User: What surface does this nanobody cover on its target, an ArsR family transcriptional regulator from Halobacteriales?

Target: MSPPEGDLATPPLAQVFVYPARVKFLAVLADNPNESFSATELAEHAGTAASTWTSHRDDLLELELVDEIDTEGAYSEYSLAPTAHAQLLRQLSEDLDAVLYELNDPVSDAIGGFAQ

Starting nanobody: EVQLVESGGGLVQPGGSLRLSCAASGFTFSDYNLYWVRQAPGKGLEWVATIRKNGDKIYYVDSVKGRFTISRDNAKKSLYLQMNSLRAEDTAVYYCARPGPRDPDSPGGRSLFGYRGQGTLVTVSS

A model of the two together, with the target as the first chain:
Amino acid sequence: MSPPEGDLATPPLAQVFVYPARVKFLAVLADNPNESFSATELAEHAGTAASTWTSHRDDLLELELVDEIDTEGAYSEYSLAPTAHAQLLRQLSEDLDAVLYELNDPVSDAIGGFAQ
Amino acid sequence: EVQLVESGGGLVQPGGSLRLSCAASGFTFSDYNLYWVRQAPGKGLEWVATIRKNGDKIYYVDSVKGRFTISRDNAKKSLYLQMNSLRAEDTAVYYCARPGPRDPDSPGGRSLFGYRGQGTLVTVSS
Repeated sequence: MSPPEGDLATPPLAQVFVYPARVKFLAVLADNPNESFSATELAEHAGTAASTWTSHRDDLLELELVDEIDTEGAYSEYSLAPTAHAQLLRQLSEDLDAVLYELNDPVSDAIGGFAQ
Repeated sequence: EVQLVESGGGLVQPGGSLRLSCAASGFTFSDYNLYWVRQAPGKGLEWVATIRKNGDKIYYVDSVKGRFTISRDNAKKSLYLQMNSLRAEDTAVYYCARPGPRDPDSPGGRSLFGYRGQGTLVTVSS
């Protein structure tokens, strides 16, 4: 996806993350950074159809957010890429988890005896 | 049977150099991305470097960039790690690694570092 000459480029975050499915795939991989997933496994954990993964696979590989691993069965598996920008996604996810936990902490303490 | 055998570790002073080697057998070497990982005493495995199957892309953890160089020789089925400007924090057992077998208990299907050798100890000390 290239901008026309003389036009302002779409901001990188909007360009990459306009598709909620990409966020779901990257979240699964970022939560499991030392593992690889088949297309079926990744789609299942992300809550999408396998065809949805296929639609985004090549772009995520080209962006170097996902890495492709060959297996003995001649099918591919996928992992979070070891690139700096992919690892920043993992770090961001960890930081947001902490922020979300703190936002809920006074409520959890206040209703801890009545938690549902 | 997949086998990976690391060698070349030893005791060096800070600022010194070592070259690690990994001899591979039991699989089609040129079909796999390969990794160096390390484990410092009392810590978990830390990814150090990746080289893709075609040798076309190489990645390093930030702490070793500019000091370590990963390479592979597909004809010799060998993986290498040239380590320069060694520091005390580089002290660890170093493993070469390949994606492991399928594991039904894993959230993914397999660990990226599931096949490793016995490792080679690198000690950086005065």

Model: It covers a largely acidic patch. CDR3 runs along the target's N34 to S36 loop, making backbone hydrogen bonds, and reaches target E41 and E77. CDR2 sets positive charges against target D67 and D70, while binder W47 and Y59 rest on target P82. Numbering is sequential along each chain, not by an antibody scheme. Every structure and binding outcome here is computed rather than measured.

User: Where does G108->R/G109->R land relative to the starting nanobody, our first parent sequence?

Model: Far below it in predicted binding. In the parent, the backbones of these CDR3 glycines hydrogen-bond to target E35 and S36, but the variant has no reliable bound arrangement. Arginine might seem to suit an acidic surface, yet this close approach probably leaves little room for it. Neither mutation is kept.

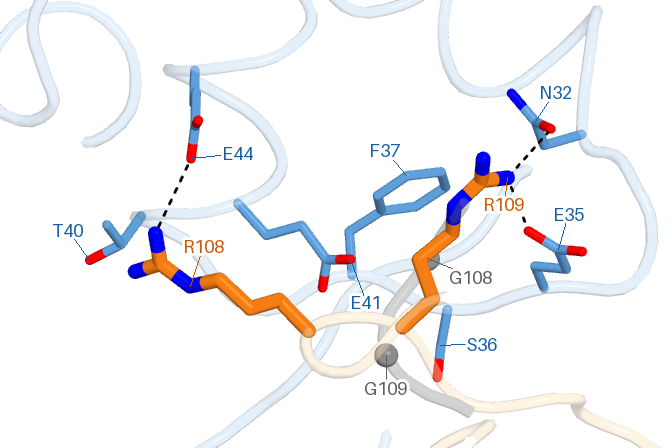
G108->R/G109->R near target E35, S36 and E41, with old side chains gray, new ones orange and target residues blue. Dashes in these pictures mark polar contacts in a single prediction; the description keeps to bonds found in a majority of the models.

User: Would R52->K be a gain or a loss for binding?

Model: A predicted gain. Either side chain at this CDR2 position forms a salt bridge with target D67. Elsewhere, binder N33 loses its hydrogen bond to the target E68 backbone, and binder R110 comes away from target T71, so the contacts don't explain the improvement. K52 enters the parent sequence.

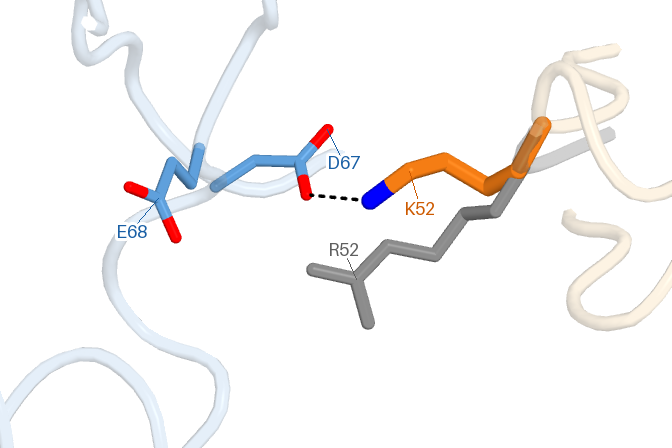
R52->K beside target D67 and E68.

User: How does R102->H/P107->G affect recognition of the target?

Model: Recognition is predicted to improve. In CDR3, H102 trades arginine's salt bridges with target E41 and E77 for a hydrogen bond to E41. G107 gives up proline's packing against target N32 and E35 but retains the backbone hydrogen bond to target H45. The binder's G109 backbone gains a bond to target E35, while its L112 leaves target S79. The loop may settle more comfortably, though neither mutation can be credited alone. Both carry forward.

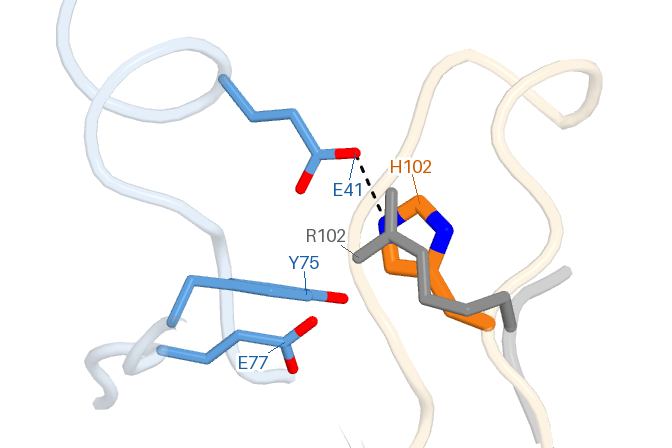
R102->H among target E41, Y75 and E77.

User: Report the expected outcome of R110->Y relative to the updated parent sequence.

Model: Likely severely impaired. R110 in CDR3 pairs backbones with target S36, hydrogen-bonds to target Y75, and lies against target E77 in a salt bridge. With tyrosine, no dependable complex emerges. A rigid, neutral ring presumably cannot replace a flexible positive charge here, and R110 stays.

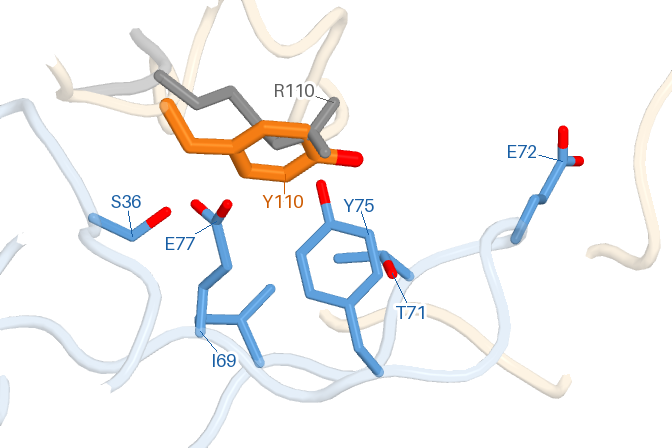
R110->Y with target S36, Y75 and E77.

User: Suppose someone swaps in L112->Y. Is that an upgrade?

Model: No, a large predicted downgrade. This CDR3 leucine nestles against target N34 and E35, its backbone bonded to that of N34. The variant cannot be placed with confidence, perhaps because the larger ring crowds that backbone pairing. The parent keeps L112.

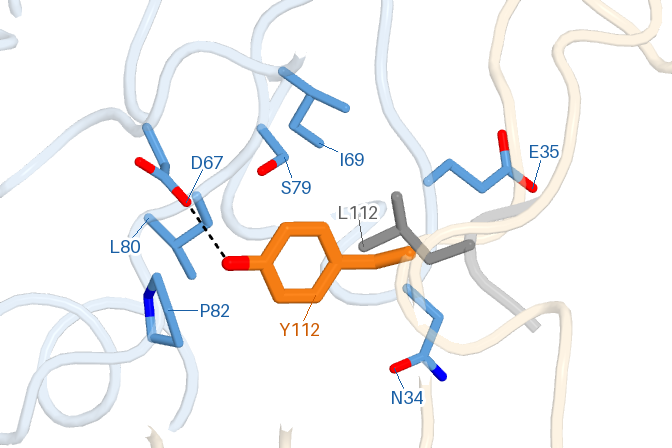
L112->Y near target N34, E35, I69 and S79.

User: Would H102->P/F113->A hurt how the binder sticks?

Model: Yes, it's predicted to hurt badly. In the parent's CDR3, H102 hydrogen-bonds to target E41 and F113 leans on target N34; how the variant sits is uncertain. Proline removes a polar side chain and constrains the backbone, while alanine removes a packing surface. This step cannot separate those effects, and both mutations are dropped.

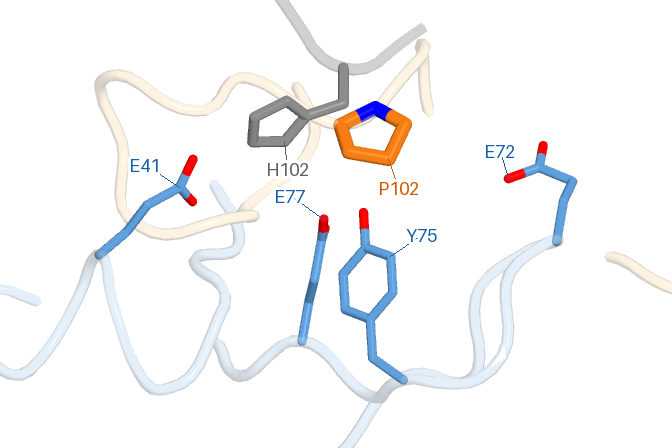
H102->P near target E41 and E77, with the variant laid onto the parent's pose.

User: Where does Y32->F land relative to the parent sequence?

Model: On par, by prediction. Y32 in CDR1 hydrogen-bonds to target E72, whereas phenylalanine, lacking the hydroxyl, only grazes it. That suggests the bond contributes little overall. The parent is unchanged.

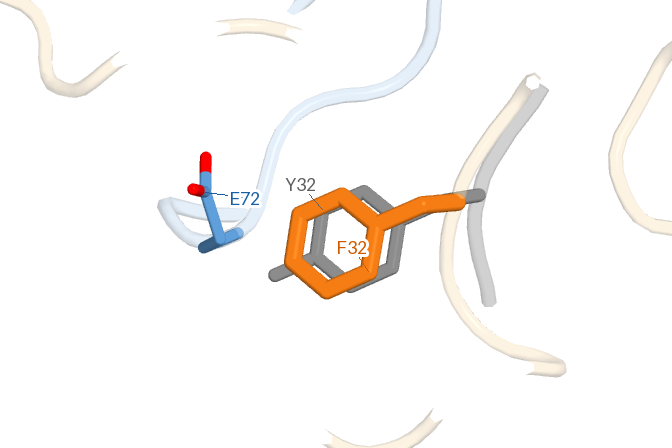
Y32->F beside target E72.

User: Would K53->R/H102->N be a gain or a loss?

Model: A large predicted loss. R53 in CDR2 preserves the salt bridge to target D70 and adds packing there. N102, however, loses histidine's bond to target E41 and finds no lasting partner, and binder G109 loses its bond to target E35. A salt bridge from binder K57 to target E64 and packing of binder L112 against target S79 appear without rescuing the variant. The CDR3 losses seem the likelier cause, though neither mutation is isolated. Neither is kept.

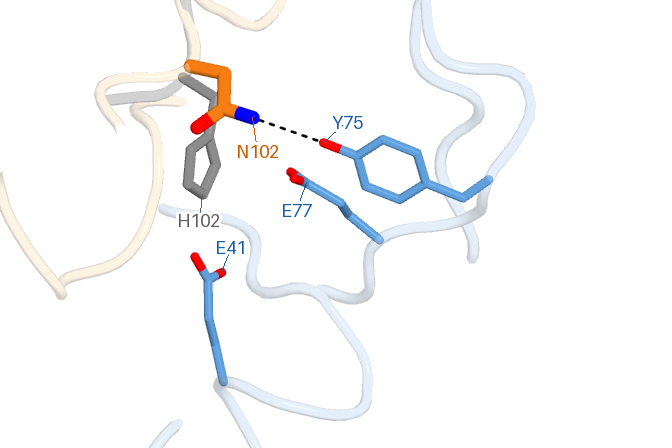
H102->N among target E41, Y75 and E77.

User: What does G108->N/R110->K do to recognition?

Model: Recognition is expected to suffer greatly. Binder G108 lightly brushes target E35, F37, E41 and H45, while asparagine brushes only E41. K110 keeps the backbone bond to target S36 and the salt bridge to target E77, but lacks arginine's packing on E77 and hydrogen bond to target Y75. Charge alone may be insufficient at 110, or 108 may have no room for a side chain. The parent stands.

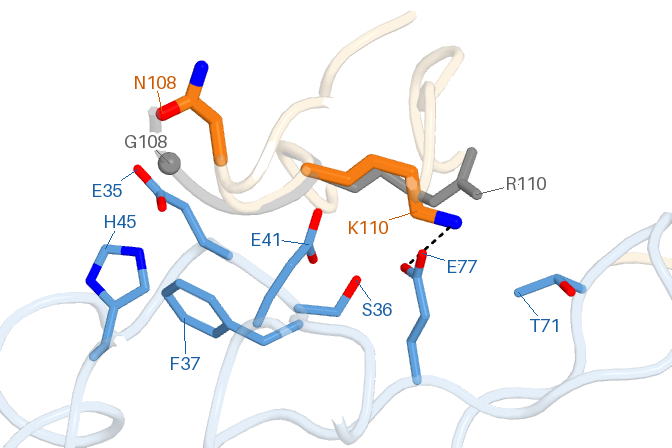
G108->N/R110->K near target E35, S36, E41 and E77.

User: Give the expected outcome of Y35->M/S111->T/L112->F.

Model: Likely much weaker binding than the parent. Binder Y35 in CDR1 only skims target I69, and S111 in CDR3 skims target N34 and E35, where binder L112 packs closely. The variant has no trustworthy placement. The result echoes L112->Y, hinting that rings fit poorly there, but the other mutations may share the blame. All are discarded.

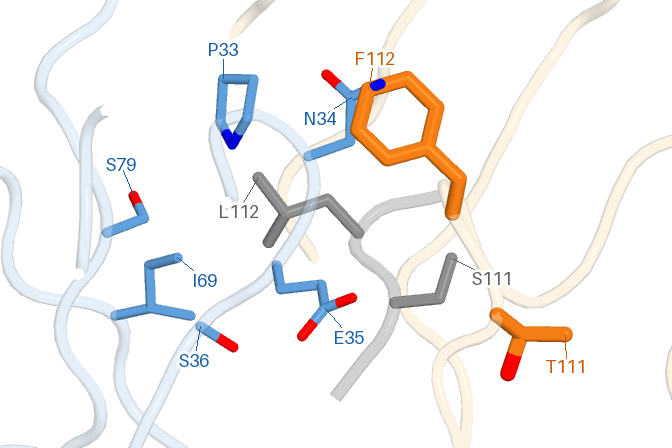
S111->T/L112->F near target N34, E35 and I69, with the variant superimposed on the parent's pose.

User: Suppose G108->K/G109->H/F113->N goes in. Would that be an upgrade?

Model: No, a steep downgrade in the prediction. The parent's glycines lie close to target E35, with G109 bonded to it through the backbone, and F113 rests on target N34. No convincing complex forms for the variant. Crowding at the glycines is again plausible, as is a cost from losing the ring. The parent remains as it is.

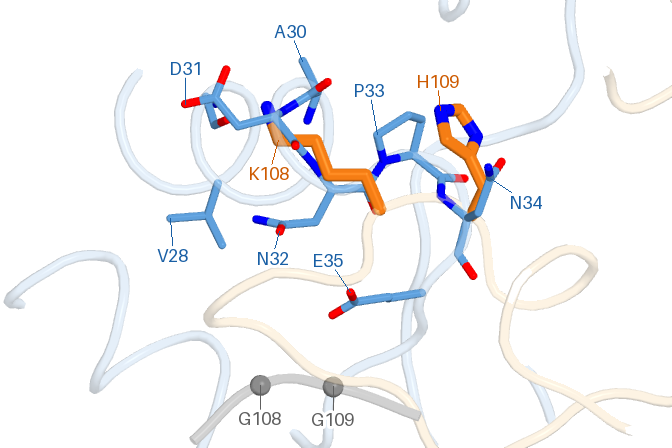
G108->K/G109->H near target N32, N34 and E35, with the variant overlaid on the parent's pose.

User: Would Y32->F/N33->D/P99->T hurt binding?

Model: No, it's actually predicted to help. In CDR1, F32 packs against target E72 in place of tyrosine's hydrogen bond, and D33, like asparagine, hardly reaches target I69. Neither proline nor threonine at CDR3 position 99 holds a consistent target contact, though binder L112 regains its packing against target S79. Since Y32->F alone is neutral, the gain probably needs at least one of the other mutations, perhaps through loop shape. All three join the parent sequence.

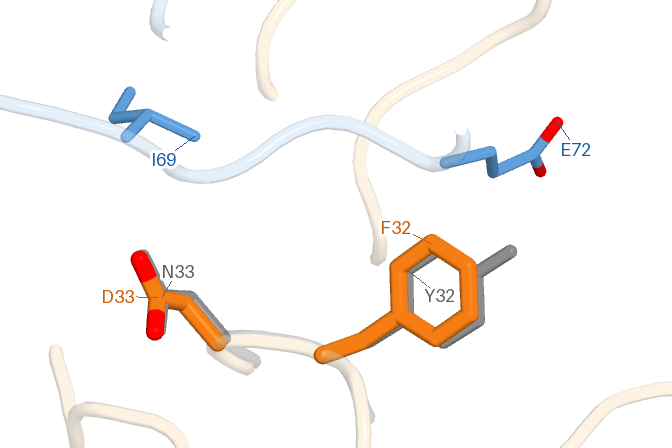
Y32->F/N33->D beside target I69 and E72.

User: Where does F113->A land relative to this new parent?

Model: Below it in predicted binding. The ring lies against target N34, and alanine makes no sustained contact, so that packing appears useful. Its loss may also account for part of the H102->P/F113->A result. F113 stays.

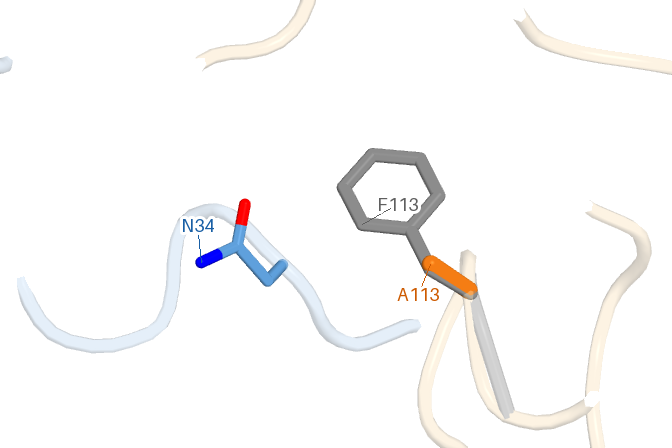
F113->A next to target N34.

User: Is K52->T a gain or a loss?

Model: A predicted loss. K52 forms a salt bridge with target D67 and a hydrogen bond to the target E68 backbone. Threonine maintains neither, and binder K53 also stops packing against target D70. Taken with R52->K, this suggests that the position benefits from reach and positive charge, with lysine fitting better than arginine. K52 is retained.

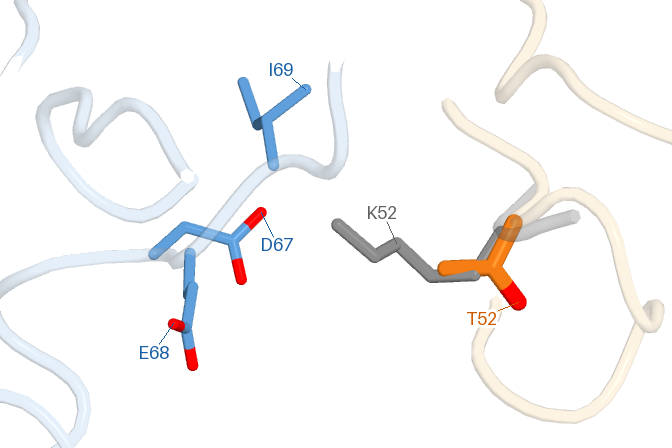
K52->T near target D67, E68 and I69.

User: How does D33->E/Y59->F change recognition?

Model: Predicted recognition looks essentially the same. The longer E33 packs against target I69, which aspartate only grazes, but brings its negative charge near target D67, so the effects may cancel. F59 in CDR2 covers target P82 and T83 as tyrosine does. Binder R110 adds packing with target T71 and a salt bridge with target E72, while binder L112 shifts from target S79 to I69. These mutations are not carried forward.

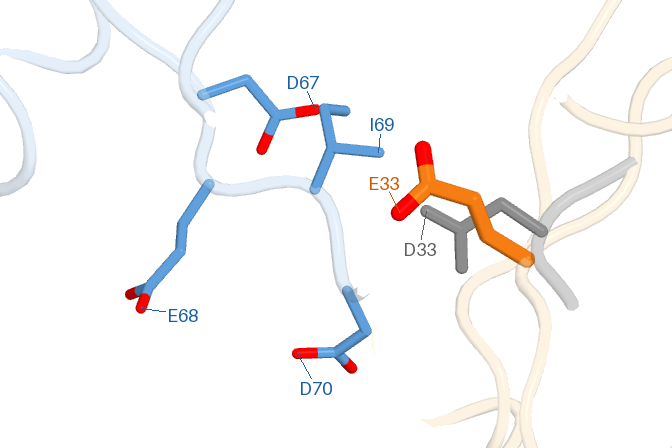
D33->E beside target D67, E68, I69 and D70.

User: Which design is best overall?

Model: The one carrying Y32->F/N33->D/R52->K/P99->T/R102->H/P107->G. Its predicted binding is far better than the starting nanobody's, and its interface is modelled with confidence.

Final sequence: EVQLVESGGGLVQPGGSLRLSCAASGFTFSDFDLYWVRQAPGKGLEWVATIKKNGDKIYYVDSVKGRFTISRDNAKKSLYLQMNSLRAEDTAVYYCARTGPHDPDSGGGRSLFGYRGQGTLVTVSS

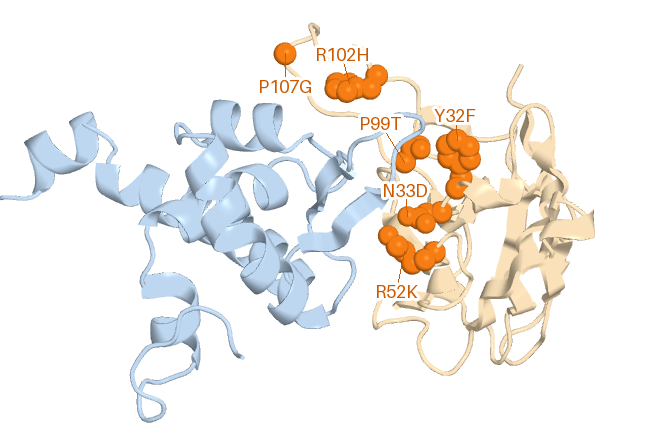
The whole final complex, with the target pale blue, the binder pale orange and side chains that differ from the start as orange spheres.

User: What does this target want from a binder?

Model: The predictions favor a CDR3 whose backbone lies close against the target, with G107, G109, R110 and L112 hydrogen-bonding to target H45, E35, S36 and N34, respectively. They favor glycines at binder 108 and 109, arginine at 110 for target E77, leucine at 112 and phenylalanine at 113 against target N34, and histidine at 102 for target E41. The evidence for the glycines and histidine comes only from combined mutations.

Around that loop, the preferred design sets binder K52, K53 and R98 against target D67, D70 and E72. Aromatic rings supply packing: binder F32 on target E72, and binder W47 and Y59 on target P82. The hydroxyls at 32 and 59 look dispensable.

The predictions argue against bulk at binder 108 and 109, rings at 110 or 112, and short side chains at 52 or 113. Even on this acidic surface, they favor positive charge only where it fits and can reach a partner.